# An antibody interface on a sigma-70 family protein

The target is an RNA polymerase sigma factor of the sigma-70 family from Actinomycetes, possibly a single domain of it. Its site is mostly helical, mixing charged and nonpolar side chains, with adjoining loops. The binder is an antibody Fv.

Target sequence: MLRSALARLKPEEREVLGLVAWEDLTVAEAGRVLDIPAGTARRLLHQARKTLRETPEVAALLRVPTT

Starting antibody: VH: QVQLQESGPGLVKPSETLSLTCTVSGGSISNRIYYWGWIRQPPGKGLEWIGSIHYSGSTYYNPSLKSRVTISVDTSKNQFSLKMNSMTAADTAVYYCARGFQGLFPPPGSPPLGQFSYWGQGTLVTVSS VL: QSALTQPPSVSGAPGQRVAISCTGSSANIGAGNSAHWYQQLPRTAPKLLIYGDNIRISGVPDRFSGSQSGTSASLVITGLQPEDEADYFCQSVDNSLGAIVFGTGTKVTVL

Predicted structure:
């Protein structure tokens, strides 16, 4: 369930989400880890959360808003 | 801000062992999200990944080189190292160290994600009598 | 025998568009693994340019773009500039080899 929901994300979206959700980084810190602009990191995080909205139990586990 | 610098001999005799060290500055090697890699490039040719190490000691090797390669880490010196046995003329190359990133949910059995964001300047190692 | 194949060279006039293919297989790009792109200027270390499917590294101009689909990836340079003359390498993970693999490399020439 969780692994299959995460597989729907692009790898780069999954990386930003993981850094924020499990490594407890800010999105700006995640951008610095990946050496990408903060705006790009925010867009990737937004896209990851949008994709996960279809799976509320997964979004709640990752602390991603469902709405 | 993170900087990597290779050090070691530039000339190695055939059949001998290459030892290189990468010194990391401007950041800590002891970080759970980074993997530290060795990549080489024969003159005028492409790039070949040798292997990567996590500061915890977890190590991944190119299968074609695995029998003669050891990568190690020394967290107290903020360094990681490459040892390659039985050197031949075919091993003449520029050797790079680099910082790689590991994804949090890799497919089972996969090596680290492996994009290398920071590279050392490289050191030429020539294998010659 | 490389797991990722690139054309040996491509060329274009200043201001034009060039595309560099990176042909993989079901074991690497086709398994859902990202393709990354590096620029290597003469006698320098490679520099990461594109992370994954078109994520530009900080400071990389938007005339560089990447894409991947199926078992292949592509790097596109629009508005080609003289300083873009370099070698370009793609890179991915190959699940069957258990290895990080680099493409064969492409020399971009600006005419």
């Amino acid at each position: 369930m969780l692994r299959s929901a995460l597989a729907r994300l692009k790898p780069e979206e999954r990386e930003v989400l993981g850094l924020v959700a499990w490594e407890d980084l800010t999105v700006a810190e995640a951008g610095r880890v990946l050496d990408i602009p903060a705006g790009t990191a925010r867009r990737l995080l937004h896209q990851a959360r949008k994709t996960l909205r279809e799976t509320p139990e997964v979004a709640a586990l990752l602390r991603v808003p469902t709405t | 801000q993170v900087q990597l610098q290779e050090s070691g001999p530039g000339l190695v005799k055939p059949s001998e062992t290459l030892s290189l060290t990468c010194t990391v500055s401007g950041g800590s090697i002891s970080n759970r999200i980074y993997y530290w890699g060795w990549i080489r490039q024969p003159p005028g040719k492409g790039l070949e990944w040798i292997g990567s190490i996590h500061y915890s000691g977890s190590t991944y090797y190119n299968p074609s080189l695995k029998s003669r390669v050891t990568i190690s880490v020394d967290t107290s010196k903020n360094q990681f190292s490459l040892k390659m046995n039985s050197m031949t003329a075919a091993d003449t190359a520029v050797y790079y160290c680099a910082r790689g990133f590991q994804g949090l949910f890799p497919p089972p059995g996969s090596p680290p994600l492996g994009q290398f964001s920071y590279w050392g300047q490289g050191t030429l190692v020539t294998v010659s009598s | 025998q490389s797991a990722l194949t690139q054309p040996p060279s491509v060329s274009g006039a200043p201001g034009q568009r060039v595309a560099i293919s990176c042909t993989g297989s079901s074991a690497n790009i086709g398994a859902g693994n990202s393709a990354h792109w590096y620029q290597q200027l003469p006698r320098t270390a490679p520099k990461l340019l594109i992370y994954g499917d078109n994520i530009r590294i900080s400071g990389v101009p938007d005339r560089f773009s990447g894409s991947q689909s199926g078992t292949s990836a592509s790097l596109v340079i629009t508005g080609l500039q003289p300083e873009d003359e370099a070698d370009y390498f793609c890179q991915s993970v190959d699940n069957s080899l258990g290895a990080i693999v680099f493409g064969t490399g492409t020399k971009v020439t600006v005419l």

Numbering runs sequentially along each chain, not by an antibody convention. All structures are computed, and every verdict on binding is a prediction from a modeled interface, not a measurement. Each mutant is built on and compared with the current lead, the best design so far.

## The heavy-chain loops

Heavy-chain Y34L is predicted to be harmless, with no benefit either. Tyr34, in CDR-H1, rests against target Val33, whereas leucine makes no lasting contact. Heavy-chain Arg32 also stops packing on target Glu23, while heavy-chain Leu104 gains a backbone hydrogen bond to target Glu15. These changes may offset each other, and the lead stays.

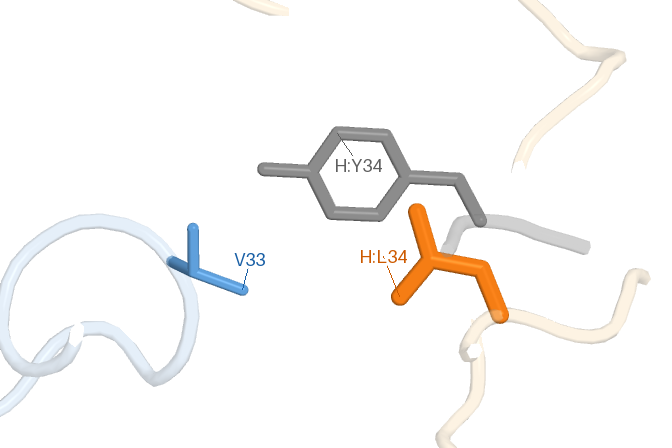
Heavy-chain Y34L beside target Val33, with the old side chain gray, the new one orange and target residues blue. In every panel, a dashed line is a polar contact in that particular model; only those that persist from model to model count as bonds in the text.

Heavy-chain G103P is superior by the score and becomes the current lead. Glycine and proline alike only graze target Glu15, so the benefit seems indirect. Heavy-chain Phe105 gains a backbone hydrogen bond to target Arg14, and light-chain Ser34 gains a hydrogen bond to target Glu12. An unfavorable approach between the acids of light-chain Asp53 and target Glu12 also disappears. Proline restricts the backbone and may hold CDR-H3 in a suitable shape.

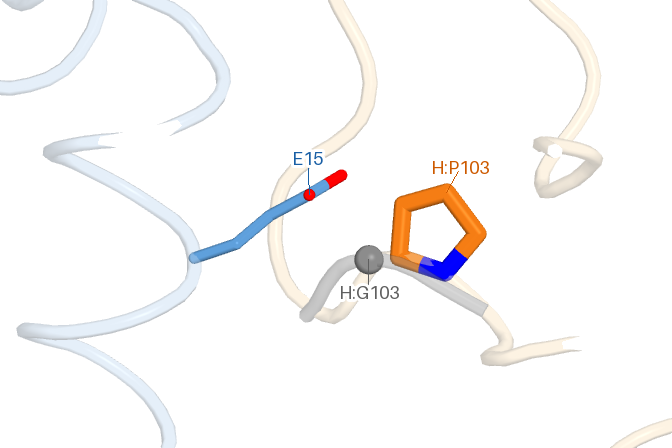
Heavy-chain G103P near target Glu15.

Heavy-chain P106D is predicted to be very harmful. Pro106, also in CDR-H3, has no stable target contact, yet the mutant cannot be placed with confidence. Contacts do not explain this; the loop may need proline's rigidity or tolerate the new charge poorly.

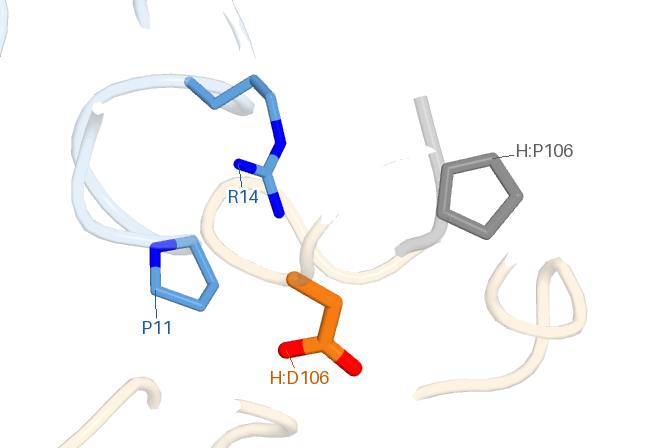
Heavy-chain P106D laid onto the earlier design's pose, with target Pro11 and Arg14.

## Around target Val33 to Ile36

By the score, heavy-chain F101D + light-chain I57Y is far inferior. In the lead, Phe101 of CDR-H3 covers target Glu15, Leu19, Val33 and Leu34, and Ile57 of CDR-L2 lies against target Asp35. The mutant has no reliable pose. An aspartate on a largely nonpolar patch, next to a glutamate, is a plausible cause, but neither mutation is tested alone.

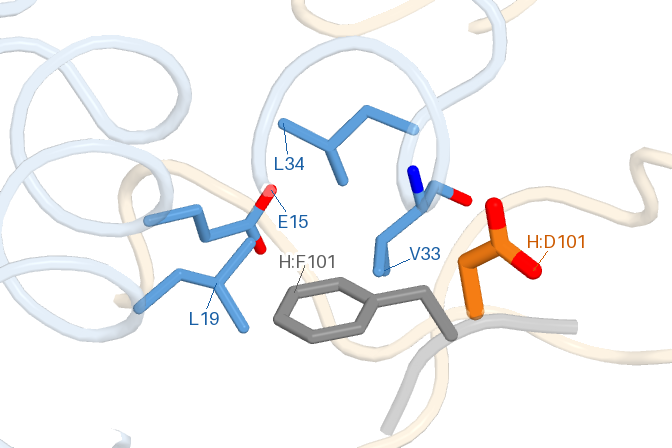
Heavy-chain F101D laid onto the earlier design's pose, with target Glu15, Leu19, Val33 and Leu34.

Heavy-chain Y118E + light-chain I55L is also predicted to do great harm. Tyr118 of CDR-H3 only brushes target Asp35, while Ile55 of CDR-L2 nestles among target Glu12, Ile36, Thr40 and Leu44. The mutant's placement is uncertain. Glutamate could repel Asp35 and leucine could fit poorly, but this pair cannot separate those possibilities.

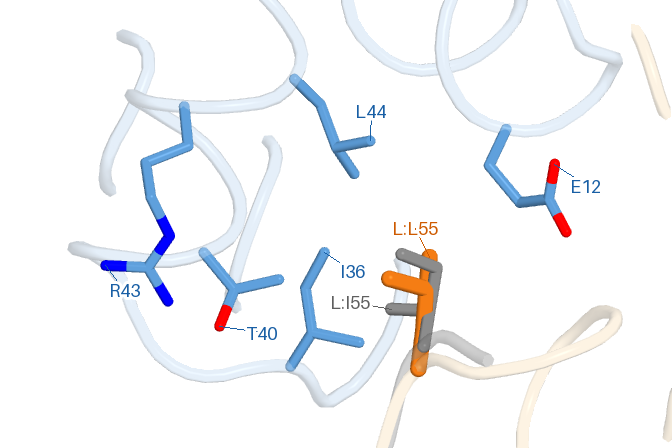
Light-chain I55L with target Glu12, Ile36, Thr40, Arg43 and Leu44.

Heavy-chain I33V is level with the current lead by the score and is not kept. Ile33, in CDR-H1, touches target Glu23 and Val33; valine touches both and target Leu19 as well. The smaller branched side chain apparently does much the same job.

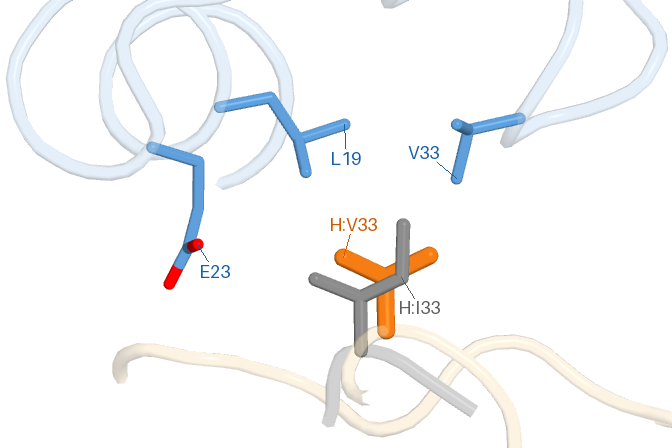
Heavy-chain I33V with target Leu19, Glu23 and Val33.

## Along target Pro11 to Glu23

Light-chain G52L is predicted to be harmful. Gly52, in CDR-L2, hardly meets target Glu12, and leucine packs on both it and target Pro11. However, light-chain Ser34 loses its hydrogen bond to Glu12, and light-chain Tyr51 loses its packing there. Heavy-chain Phe105 also gives up its bond to target Arg14, though heavy-chain Leu104 gains one to target Glu15. The added bulk seems to displace more useful contacts than it supplies.

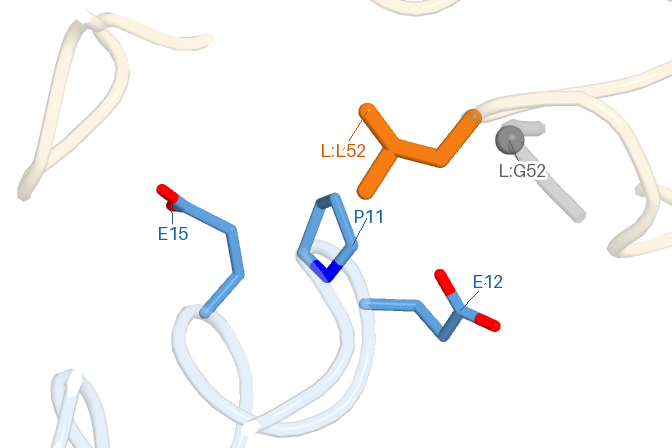
Light-chain G52L with target Pro11, Glu12 and Glu15.

Heavy-chain F105A falls far below the lead by the score. Phe105 packs against target Leu6, Arg14 and Trp22, and its backbone hydrogen-bonds to Arg14. With alanine, no dependable pose emerges. Alanine retains the backbone groups, so the missing ring is the likely problem: a methyl group cannot cover the same surface.

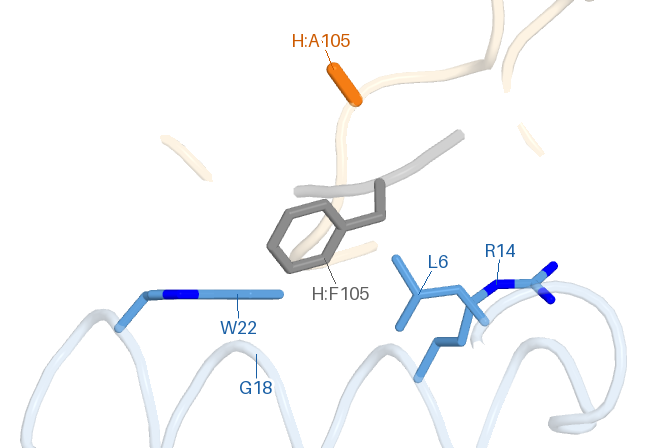
Heavy-chain F105A with target Leu6, Arg14, Gly18 and Trp22.

The prediction for heavy-chain R32I is harmful. Arg32, in CDR-H1, forms a salt bridge with target Glu23, which the shorter, uncharged isoleucine scarcely reaches. Losing that charge pairing probably accounts for the drop.

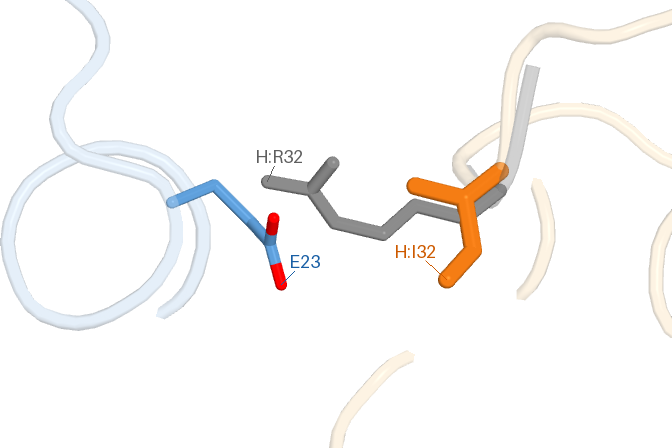
Heavy-chain R32I beside target Glu23.

## The CDR-L2 contact with target Ile36 and Leu44

Light-chain I55L, now alone, is far inferior by the score. Isoleucine's fit against target Glu12, Ile36, Thr40 and Leu44 gives way to an unresolved pose. Leucine has the same size but branches farther from the backbone, which suggests that shape matters here. This mutation is enough to produce a drop like that of the earlier pair, leaving the effect of heavy-chain Y118E unknown.

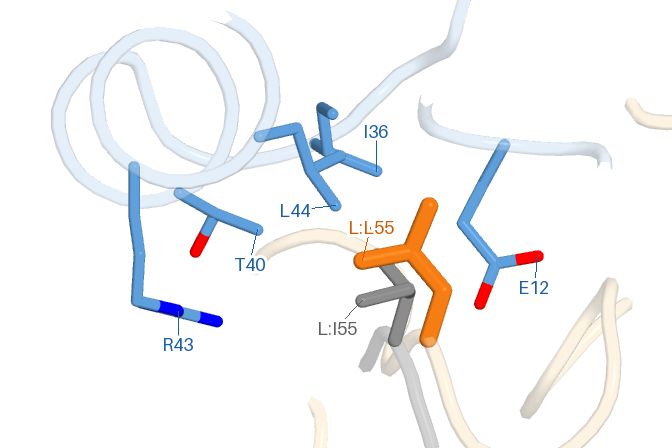
Light-chain I55L as a single mutation, with target Glu12, Ile36, Thr40, Arg43 and Leu44.

Light-chain I55F is likewise predicted to be severely harmful. A flat ring replaces isoleucine at the same patch, and again the antibody finds no convincing position. Both replacements are hydrophobic, so the patch appears to need isoleucine's particular shape as well as its nonpolar character.

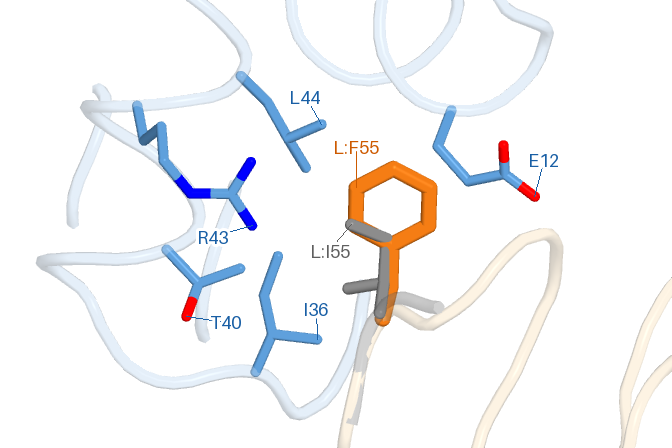
Light-chain I55F with target Glu12, Ile36, Thr40, Arg43 and Leu44.

## Around the target's glutamates

Heavy-chain I33Y is predicted to be helpful and is carried forward. Tyrosine keeps isoleucine's contacts with target Glu23 and Val33, adds target Leu19 and Leu25, and hydrogen-bonds to Glu23. Elsewhere on the heavy chain, Tyr34 bonds to the target Val33 backbone, Arg99 forms a salt bridge with target Asp35, and Leu104 gains a backbone bond to target Glu15 while leaving target Gly18. Valine also reached Leu19 without benefit, so tyrosine's hydroxyl and longer reach are the likelier advantages.

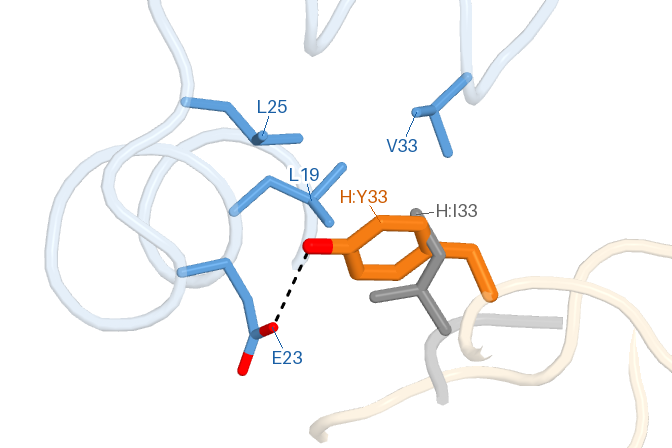
Heavy-chain I33Y with target Leu19, Glu23, Leu25 and Val33.

Heavy-chain P103V + F105W is greatly inferior by the score. Valine, like proline, only skims target Glu15. Tryptophan retains Phe105's packing on target Arg14, Gly18 and Trp22 and adds Leu6, but loses the Glu15 packing and the backbone bonds to Arg14 and Glu15. Heavy-chain Tyr33 also loses its bond to target Glu23. Some new packing elsewhere in CDR-H3 does not compensate. Either the larger ring or the loss of proline could unsettle the loop.

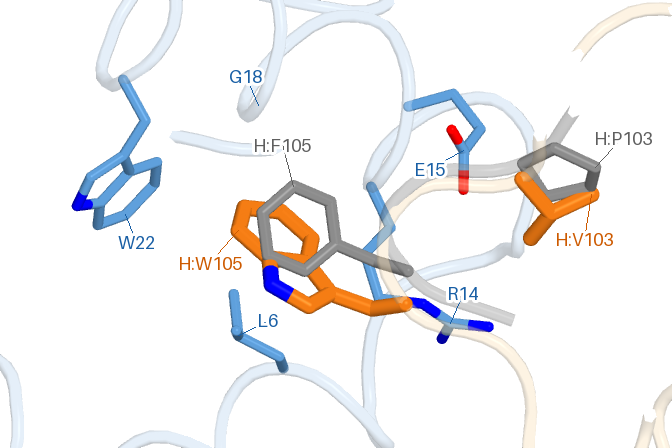
Heavy-chain P103V + F105W with target Leu6, Arg14, Glu15, Gly18 and Trp22.

The score finds light-chain G52Y inferior. Where glycine makes little contact, tyrosine presses on target Pro11 and Glu12. Light-chain Tyr51 gains a bond to the target Leu34 backbone, but heavy-chain Leu104 comes away from target Glu23. As with leucine, light-chain Ser34 and Tyr51 both lose their hold on Glu12, suggesting that glycine leaves room these neighbors need.

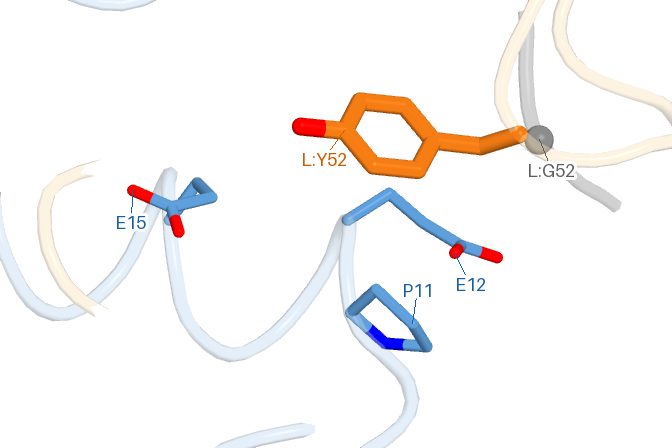
Light-chain G52Y with target Pro11, Glu12 and Glu15.

Heavy-chain L104I + light-chain S34G is predicted to be highly harmful. Leu104 packs on target Leu19 and Glu23 and bonds through its backbone to target Glu15; Ser34, in CDR-L1, hydrogen-bonds to target Glu12. Neither replacement keeps a lasting contact. The pose shifts, and heavy-chain Phe105 loses both backbone bonds and its packing on target Arg14. Altered branching in CDR-H3, the missing serine hydroxyl or both may be responsible.

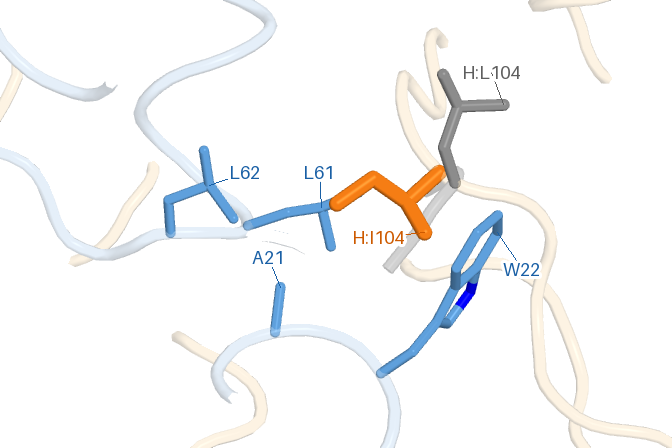
Heavy-chain L104I, with the old binder laid onto the new pose, near target Ala21, Trp22, Leu61 and Leu62.

Heavy-chain F101Y + light-chain I57L is superior by the score and takes over as the current lead. Tyr101 preserves phenylalanine's packing on target Glu15, Val33 and Leu34 and adds a hydrogen bond to Glu15. Leu57 lies against target Asp35, as isoleucine did. Heavy-chain Leu104 regains target Gly18, while heavy-chain Tyr33 leaves target Leu25 and heavy-chain Phe105 loses its Arg14 bond and Glu15 packing. The new hydroxyl is an appealing explanation, but the gain belongs to the pair.

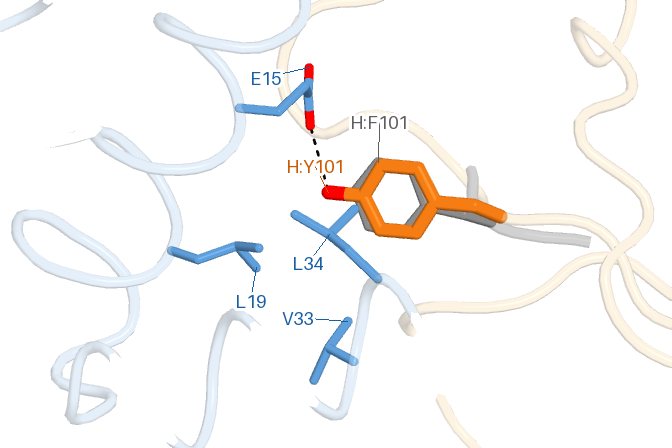
Heavy-chain F101Y with target Glu15, Leu19, Val33 and Leu34.

## The resulting interface

The best design carries heavy-chain I33Y + F101Y + G103P and light-chain I57L. It is far superior to the start by the score, and its interface is modeled with confidence.

Final antibody: VH: QVQLQESGPGLVKPSETLSLTCTVSGGSISNRYYYWGWIRQPPGKGLEWIGSIHYSGSTYYNPSLKSRVTISVDTSKNQFSLKMNSMTAADTAVYYCARGYQPLFPPPGSPPLGQFSYWGQGTLVTVSS VL: QSALTQPPSVSGAPGQRVAISCTGSSANIGAGNSAHWYQQLPRTAPKLLIYGDNIRLSGVPDRFSGSQSGTSASLVITGLQPEDEADYFCQSVDNSLGAIVFGTGTKVTVL

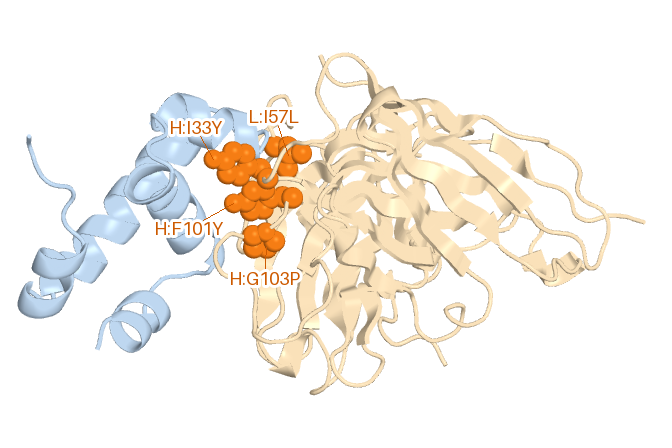
The whole final complex, with the target pale blue, the binder pale orange and side chains that differ from the start as orange spheres.

The predictions favor nonpolar packing combined with polar partners for the target's acids. On the heavy chain, target Glu23 is best served by a positive charge at Arg32 and a hydrogen-bonding ring at Tyr33. Tyr101, tested only with light-chain Leu57, similarly bonds to target Glu15 while covering target Val33 and Leu34. Heavy-chain Leu104 and Phe105 supply hydrophobic side chains along the helix around target Gly18, with prolines at 103 and 106 probably shaping their loop. Heavy-chain Arg99 pairs with target Asp35.

On the light chain, the models favor isoleucine at 55 against target Ile36 and Leu44, and glycine at 52 beside target Glu12, while Asp53 pairs with target Lys10. They argue against bulk at light-chain 52, leucine or phenylalanine at light-chain 55, and removing the charge at heavy-chain 32, the ring at heavy-chain 105 or the proline at heavy-chain 106. Every mutant that introduces an acid is also predicted to fare badly, although only heavy-chain P106D tests one alone.